The starting design was a nanobody of 121 residues that lay across the β-strands and an adjoining loop of its target, small ribosomal subunit protein bS6 from Eubacteriales. All structures and outcomes here were computed predictions, untested by experiment.

Target sequence: MAKMVNYESIFVVNPQLEDEKIKEIIEKMKSLVESNAQLEKIEEWGKKKLAYEIAKQKEGYYVLMQFTAEPNFPAELERVYKITEGVIRYLIVKRDEKE

Starting nanobody: ELQLVESGGGLVQAGGSLTVSCAASGSISRFLTMGWSRQAPGKERELVAEILSNGDTDYADTVKGRFTISRDNAKNTLYLQMNSLKPEDTAMYYCAALRLSGGNPELPPYWGQGTQVTVSG

Numbering runs sequentially along each chain, without an antibody scheme. The binder's first two recognition loops, CDR1 and CDR2, covered the target strand from Arg89 to Val93, while CDR3 reached target Glu8, Trp45 and Tyr62. Binder framework residues Leu47 and Trp111 rested on the target loop around Ile54.

## Variant 1

Binder serine 53 was changed to valine and glycine 102 to lysine. Ser53 had hydrogen-bonded to the backbone of target Tyr90, and the Gly102 backbone to target Glu8. The variant was predicted to bind worse than the starting design, which remained the current lead. No reliable pose emerged, possibly because valine lacks serine's hydroxyl.

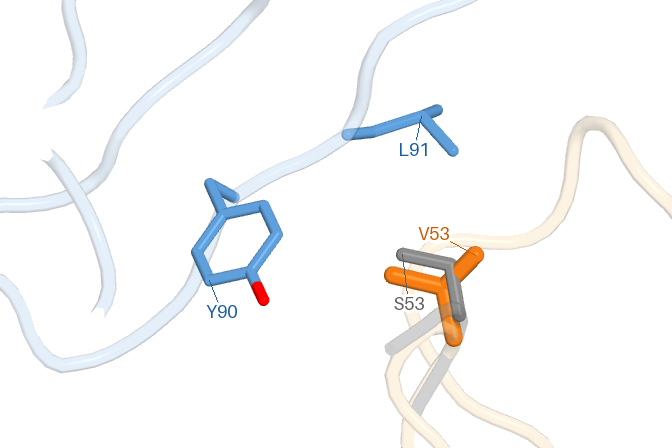
Serine 53 to valine beside target Tyr90 and Leu91, with the old side chain gray, the new one orange and target residues blue. Here and below, any dashes link polar atoms that lie close in one sampled model; the discussion ignores those that don't recur across predictions.

## Variant 2

The mutations were serine 53 to tryptophan, leucine 100 to tryptophan and serine 101 to arginine. Ser53 had bonded to target Tyr90, Leu100 had rested on target Tyr62, and Ser101 had grazed the surface. Together they appeared to compromise predicted binding. The binder could not be placed with confidence, perhaps because of the added bulk.

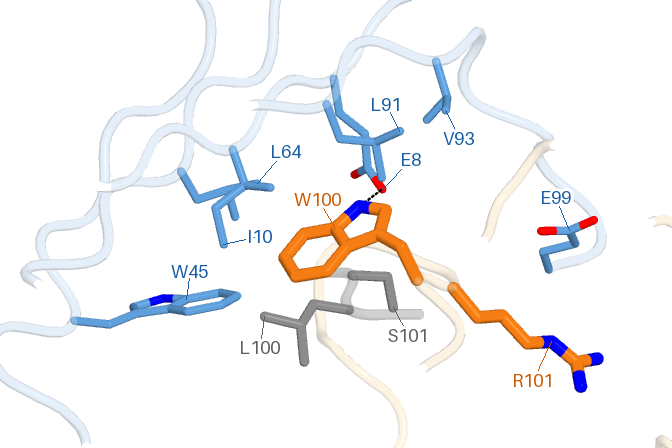
Leucine 100 to tryptophan and serine 101 to arginine, with target Glu8, Ile10 and Trp45.

## Variant 3

Arginine 30 went to asparagine, phenylalanine 31 to methionine and serine 101 to phenylalanine. Only Arg30 had made substantial contact, against target Val93. The computed effect was unfavorable. With the pose uncertain, contacts could not explain why.

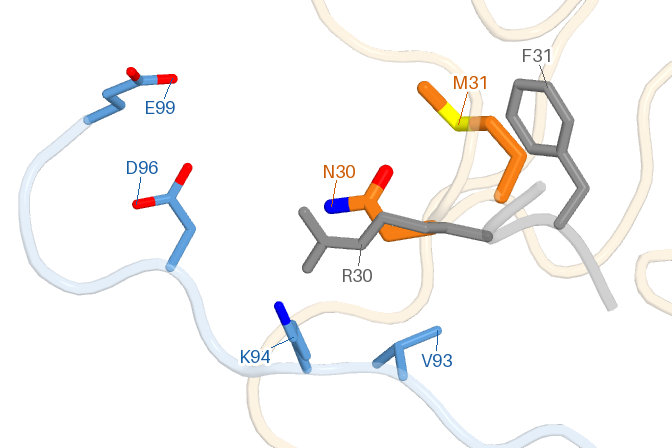
Arginine 30 to asparagine and phenylalanine 31 to methionine, with target Val93, Lys94 and Asp96.

## Variant 4

Glutamate 50, which formed a salt bridge with target Arg89, was changed to arginine, and serine 53, bonded to target Tyr90, to threonine. The variant was predicted to bind worse. It had no dependable pose, and placing a positive charge opposite target Arg89 may have turned attraction into repulsion.

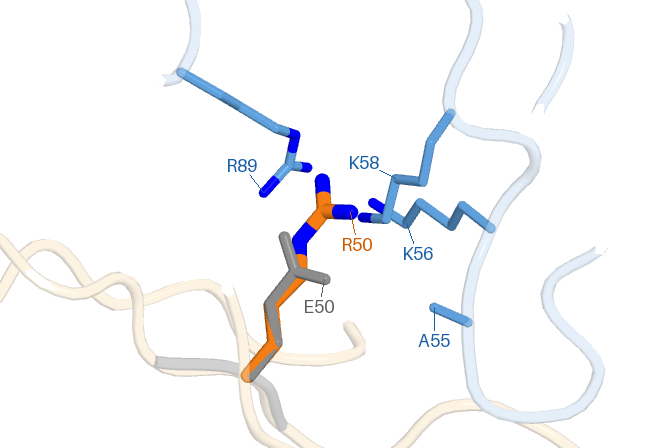
Glutamate 50 to arginine, laid onto the earlier pose, with target Lys56, Lys58 and Arg89.

## Variant 5

In CDR3, glycine 102 went to serine, glycine 103 to arginine and proline 105 to arginine. Gly102 had bonded to target Glu8, Gly103 had lacked a steady partner, and Pro105 had lain against target Trp45. The mutations appeared to boost predicted binding greatly, and this variant became the current lead.

Ser102 hydrogen-bonded to target Glu8 and touched target Leu64. Arg105 stayed against target Trp45 while adding a salt bridge to target Glu43 and a hydrogen bond to the backbone of target Glu44. Arg103 found no steady partner. The pose shifted, pairing binder Arg30 with target Glu8 and moving binder Leu100 from target Tyr62 toward that glutamate, although binder Lys64 approached the like charge of target Lys56. Better pairing with the acidic strands probably explained the gain, but no single mutation could be credited.

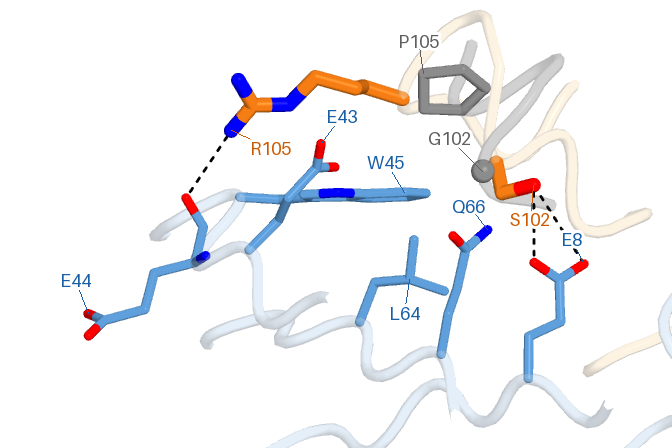
Proline 105 to arginine and glycine 102 to serine, with target Glu8, Glu43 and Trp45.

## Variant 6

Leucine 32 went to tyrosine, glutamate 50 to tyrosine and alanine 97 to phenylalanine. Leu32 had covered target Arg89 and Tyr90, Glu50 had engaged target Ala55, Lys56 and Arg89, and Ala97 had grazed target Ile54. The computed effect was strongly unfavorable. In a shifted pose, Tyr32 bonded to target Glu8, which lost its salt bridge with binder Arg30, and Tyr50 kept only target Ala55. The lost charge pairs probably outweighed the new packing.

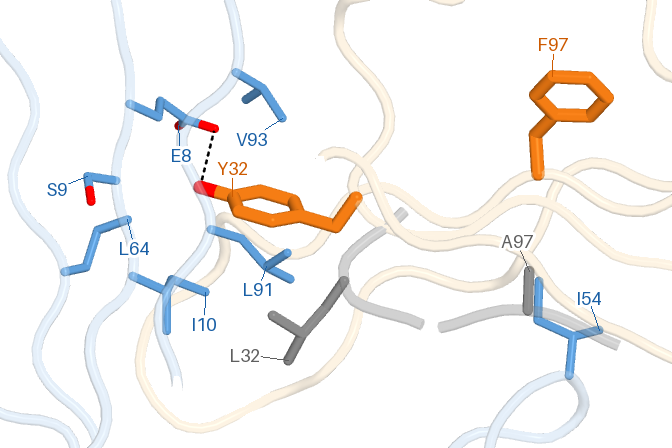
Leucine 32 to tyrosine and alanine 97 to phenylalanine, with target Glu8, Ile10 and Ile54.

## Variant 7

The mutations were threonine 33 to isoleucine, leucine 98 to glycine and serine 101 to isoleucine. Leu98 had nestled against target Leu50 and Ile54, while the others made slight contact. The variant was predicted to bind far worse. No clear pose formed, plausibly because glycine removed hydrophobic packing and loosened CDR3.

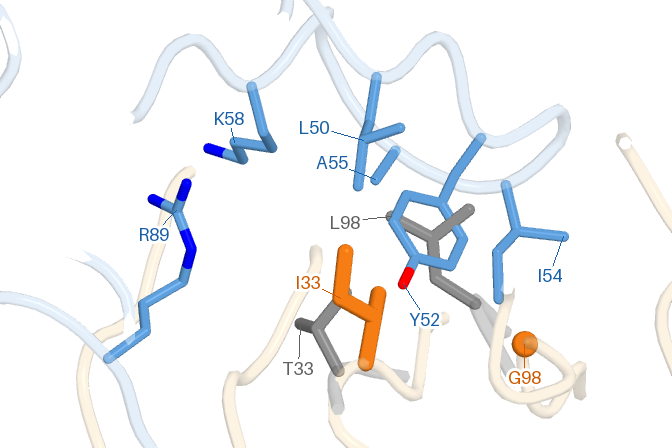
Threonine 33 to isoleucine and leucine 98 to glycine, with target Leu50, Tyr52 and Ile54.

## Variant 8

Leucine 32 went to phenylalanine, asparagine 54 to glycine and serine 101 to leucine. Leu32 and Asn54 had both touched target Tyr90, and Ser101 had brushed target Trp45. The set appeared to compromise predicted binding severely. Phe32 left target Tyr90 for Val12 and Tyr62, Gly54 made only glancing contacts, and binder Arg30 lost target Glu8. The larger ring may have unseated CDR1.

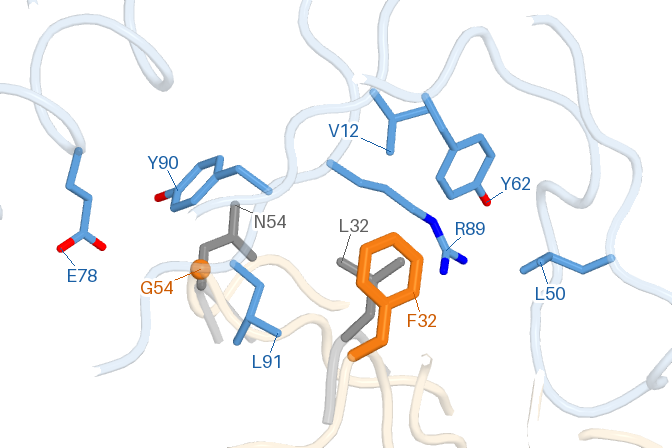
Leucine 32 to phenylalanine and asparagine 54 to glycine, with target Val12, Tyr62 and Tyr90.

## Variant 9

Leucine 52, against target Arg89, was changed to phenylalanine, and leucine 100, among target Glu8, Ile10, Trp45, Leu64 and Leu91, to tryptophan. The modelled effect was strongly unfavorable. Both rings kept similar neighbors, but binder Leu32 lost target Arg89 and Tyr90, suggesting that their bulk disturbed packing nearby.

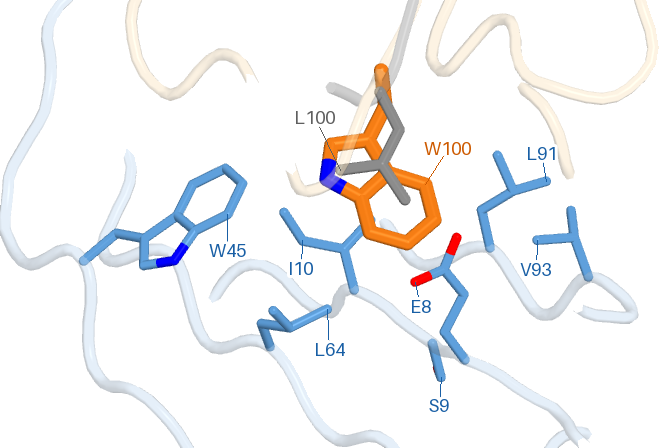
Leucine 100 to tryptophan, with target Ile10, Trp45 and Leu64.

## Variant 10

Alanine 96 went to phenylalanine and arginine 105 to isoleucine. Ala96 had abutted target Ile54, and Arg105 had engaged target Glu43, Glu44 and Trp45. The variant was expected to bind far worse. Its placement was unresolved. Isoleucine cannot replace arginine's polar bonds, and the ring may also have crowded target Ile54.

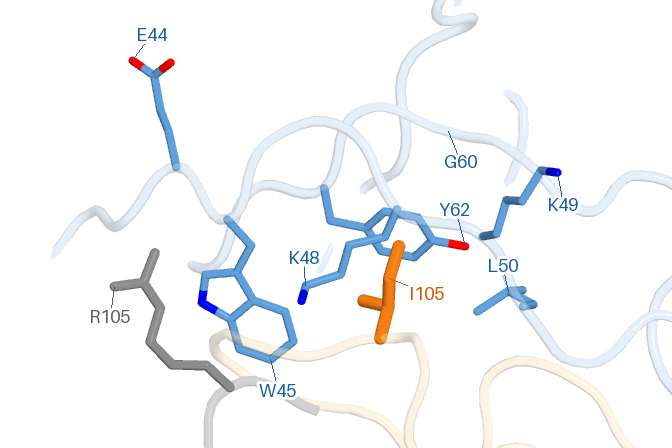
Arginine 105 to isoleucine, laid onto the earlier pose, with target Glu44, Trp45 and Lys48.

## Variant 11

Alanine 97, which grazed target Ile54, was changed to phenylalanine, and arginine 99, salt-bridged to target Glu99, to isoleucine. The pair appeared to weaken predicted binding greatly. Neither new side chain made firm contact, and the pose shifted, parting binder Arg30 from target Glu8. Charge pairs seemed to have been traded for little useful packing.

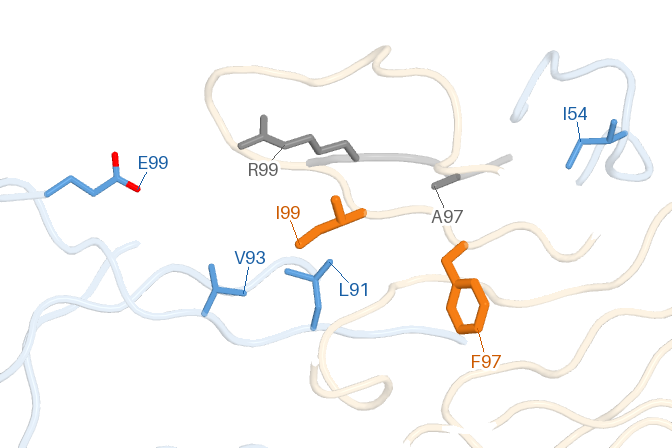
Arginine 99 to isoleucine and alanine 97 to phenylalanine, with target Ile54, Leu91 and Glu99.

## Variant 12

Leucine 98 went to threonine, leucine 100 to histidine and leucine 107 to threonine. They had covered, respectively, target Leu50 and Ile54, the patch around target Ile10, and target Tyr62. The computed effect was strongly unfavorable. No trustworthy pose remained, probably because polar side chains suited this largely hydrophobic surface poorly.

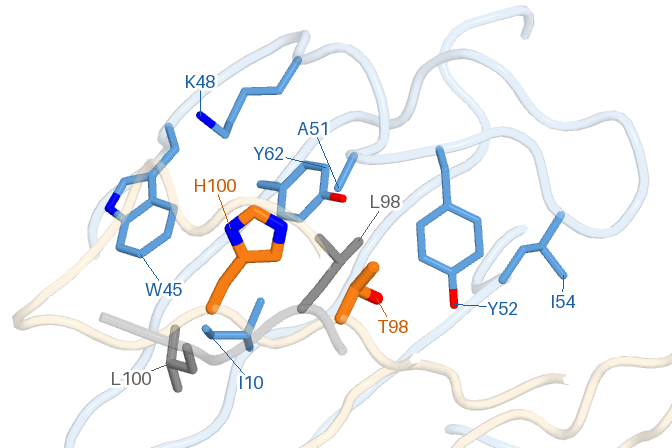
Leucine 100 to histidine and leucine 98 to threonine, with target Ile10, Trp45 and Ile54.

## Variant 13

The mutations were asparagine 54 to methionine, serine 102 to tyrosine and tyrosine 110 to arginine. Asn54 had touched target Tyr90, Ser102 had bonded to target Glu8, and Tyr110 had lacked a steady partner. The variant was predicted to bind far worse. Met54 kept its contact, but Tyr102 met target Glu8 without a hydrogen bond, and binder Arg30 lost its bridge there. The ring likely disrupted this polar cluster.

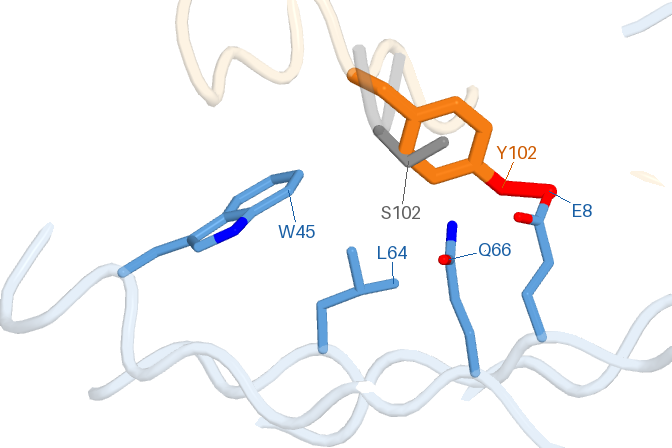
Serine 102 to tyrosine, with target Glu8, Trp45 and Leu64.

## Variant 14

Phenylalanine 31, which brushed target Leu91, was changed to tyrosine, and leucine 98, against target Leu50 and Ile54, to isoleucine. The pair appeared to compromise modelled binding severely. Tyr31 remained peripheral, whereas Ile98 lost target Leu50, suggesting that shape mattered here as well as hydrophobicity.

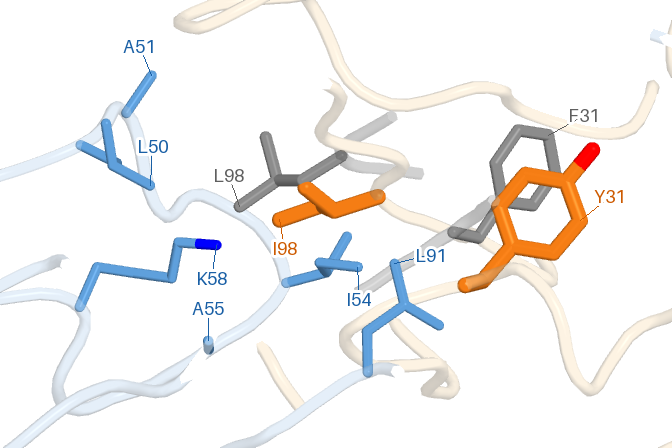
Leucine 98 to isoleucine and phenylalanine 31 to tyrosine, with target Leu50, Ile54 and Leu91.

## Variant 15

Asparagine 54, against target Tyr90, was changed to glycine, and proline 109, which grazed target Ile54, to aspartate. The computed effect was favorable, and this variant became the current lead. Gly54 only skimmed target Glu78, Lys82 and Tyr90, Asp109 had no steady partner, and binder Arg99 lost its salt bridge. The contacts did not explain the gain, though altered loop flexibility might have. Gly54 had also appeared in variant 8, suggesting that its companions there caused that loss.

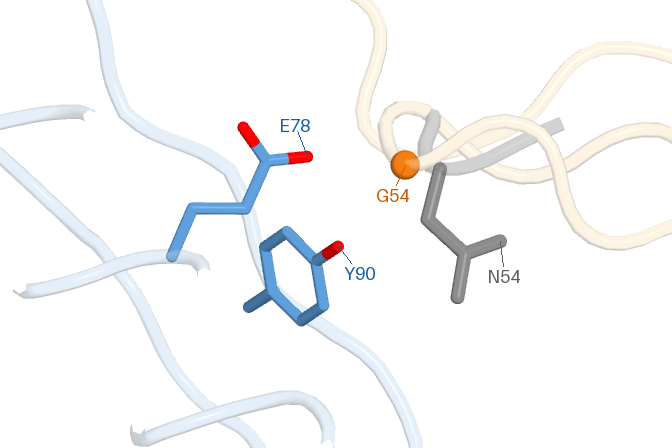
Asparagine 54 to glycine, with target Glu78 and Tyr90.

## Variant 16

Arginine 30 went to lysine, leucine 32 to alanine and leucine 52 to isoleucine. Arg30 had engaged target Glu8 and Val93, and both leucines had rested on target Arg89. The variant was predicted to bind far worse. It could not be positioned reliably, perhaps because packing along that strand had thinned.

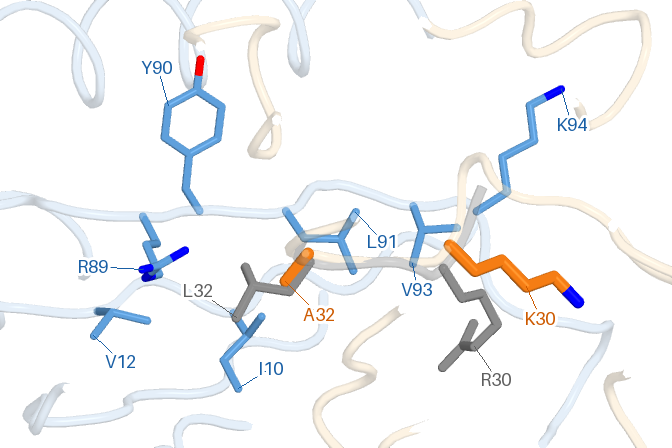
Arginine 30 to lysine and leucine 32 to alanine, laid onto the earlier pose, with target Arg89, Tyr90 and Val93.

## Variant 17

Leucine 32 went to phenylalanine, serine 102 to glycine and arginine 103 to serine. Leu32 had covered target Arg89 and Tyr90, Ser102 had bonded to target Glu8, and Arg103 had come to touch target Glu99. The set appeared to reduce predicted binding sharply. Phe32 spread over more surface, but Gly102 lost the hydrogen bond and Ser103 lacked a partner. Wider packing apparently did not compensate.

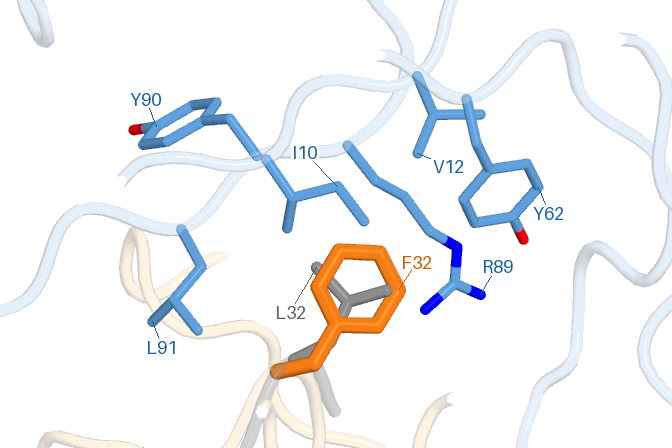
Leucine 32 to phenylalanine, with target Val12, Tyr62 and Arg89.

## Variant 18

Aspartate 58, salt-bridged to target Lys56, was changed to serine, and serine 101, which brushed target Trp45, to alanine. There was essentially no predicted effect, and the current lead was kept. Both new residues only grazed those partners, suggesting that this salt bridge contributed little.

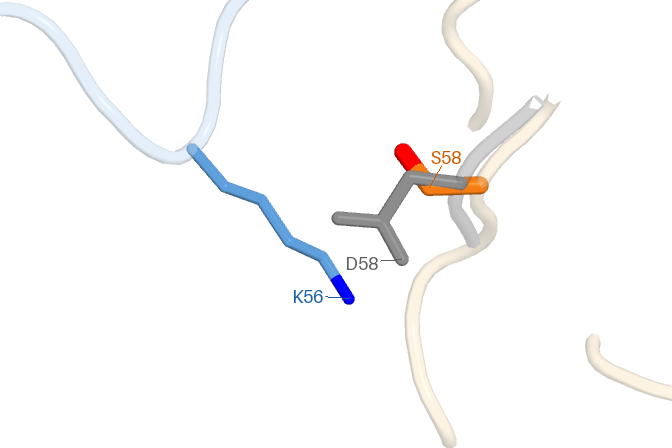
Aspartate 58 to serine, with target Lys56.

## Variant 19

Leucine 32 and leucine 52, both against target Arg89, were each changed to phenylalanine. The variant was expected to bind far worse. Phe32 reached toward target Val12, Leu50 and Tyr62, the pose shifted, and binder Arg30 and Glu50 lost their salt bridges. The rings probably pushed those charges out of register.

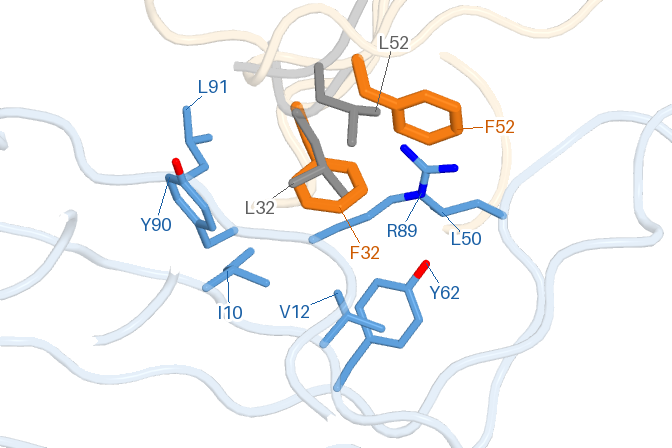
Leucine 32 and leucine 52 to phenylalanine, with target Val12, Tyr62 and Arg89.

## The final design and its lessons

The best design was variant 15, predicted to bind far better than the start. It carried glycine 102 to serine, glycine 103 to arginine and proline 105 to arginine from variant 5, plus asparagine 54 to glycine and proline 109 to aspartate.

Final sequence: ELQLVESGGGLVQAGGSLTVSCAASGSISRFLTMGWSRQAPGKERELVAEILSGGDTDYADTVKGRFTISRDNAKNTLYLQMNSLKPEDTAMYYCAALRLSSRNRELPDYWGQGTQVTVSG

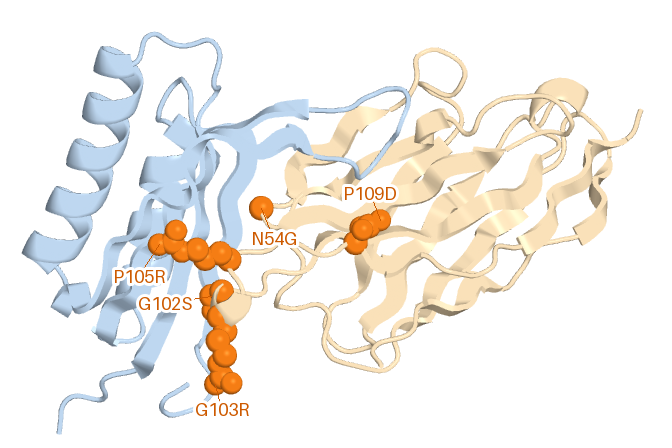
The final complex, with the target pale blue, the binder pale orange and side chains that differ from the start as orange spheres.

Because mutations came in groups, preferences at single positions remained inferences. The predictions favored leucines for packing: binder Leu32 and Leu52 against target Arg89, Leu98 against target Leu50 and Tyr52, Leu100 among target Ile10, Trp45 and Leu91, and Leu107 against target Tyr62.

Around these, they favored matched polar groups: binder Arg30 and a small hydrogen-bonding Ser102 at target Glu8, a long, positive Arg105 across target Trp45 to Glu43, an acidic Glu50 opposite target Arg89, and Ser53 at the backbone of target Tyr90. The salt bridges from binder positions 58 and 99 seemed dispensable.

The predictions argued against aromatic rings at binder positions 32, 52, 100 and 102, against shortening the leucines or making them polar or β-branched, and against removing the charge at 50 or 105. They favored side chains that fitted the surface while preserving its polar pairings over larger ones that simply touched more of it.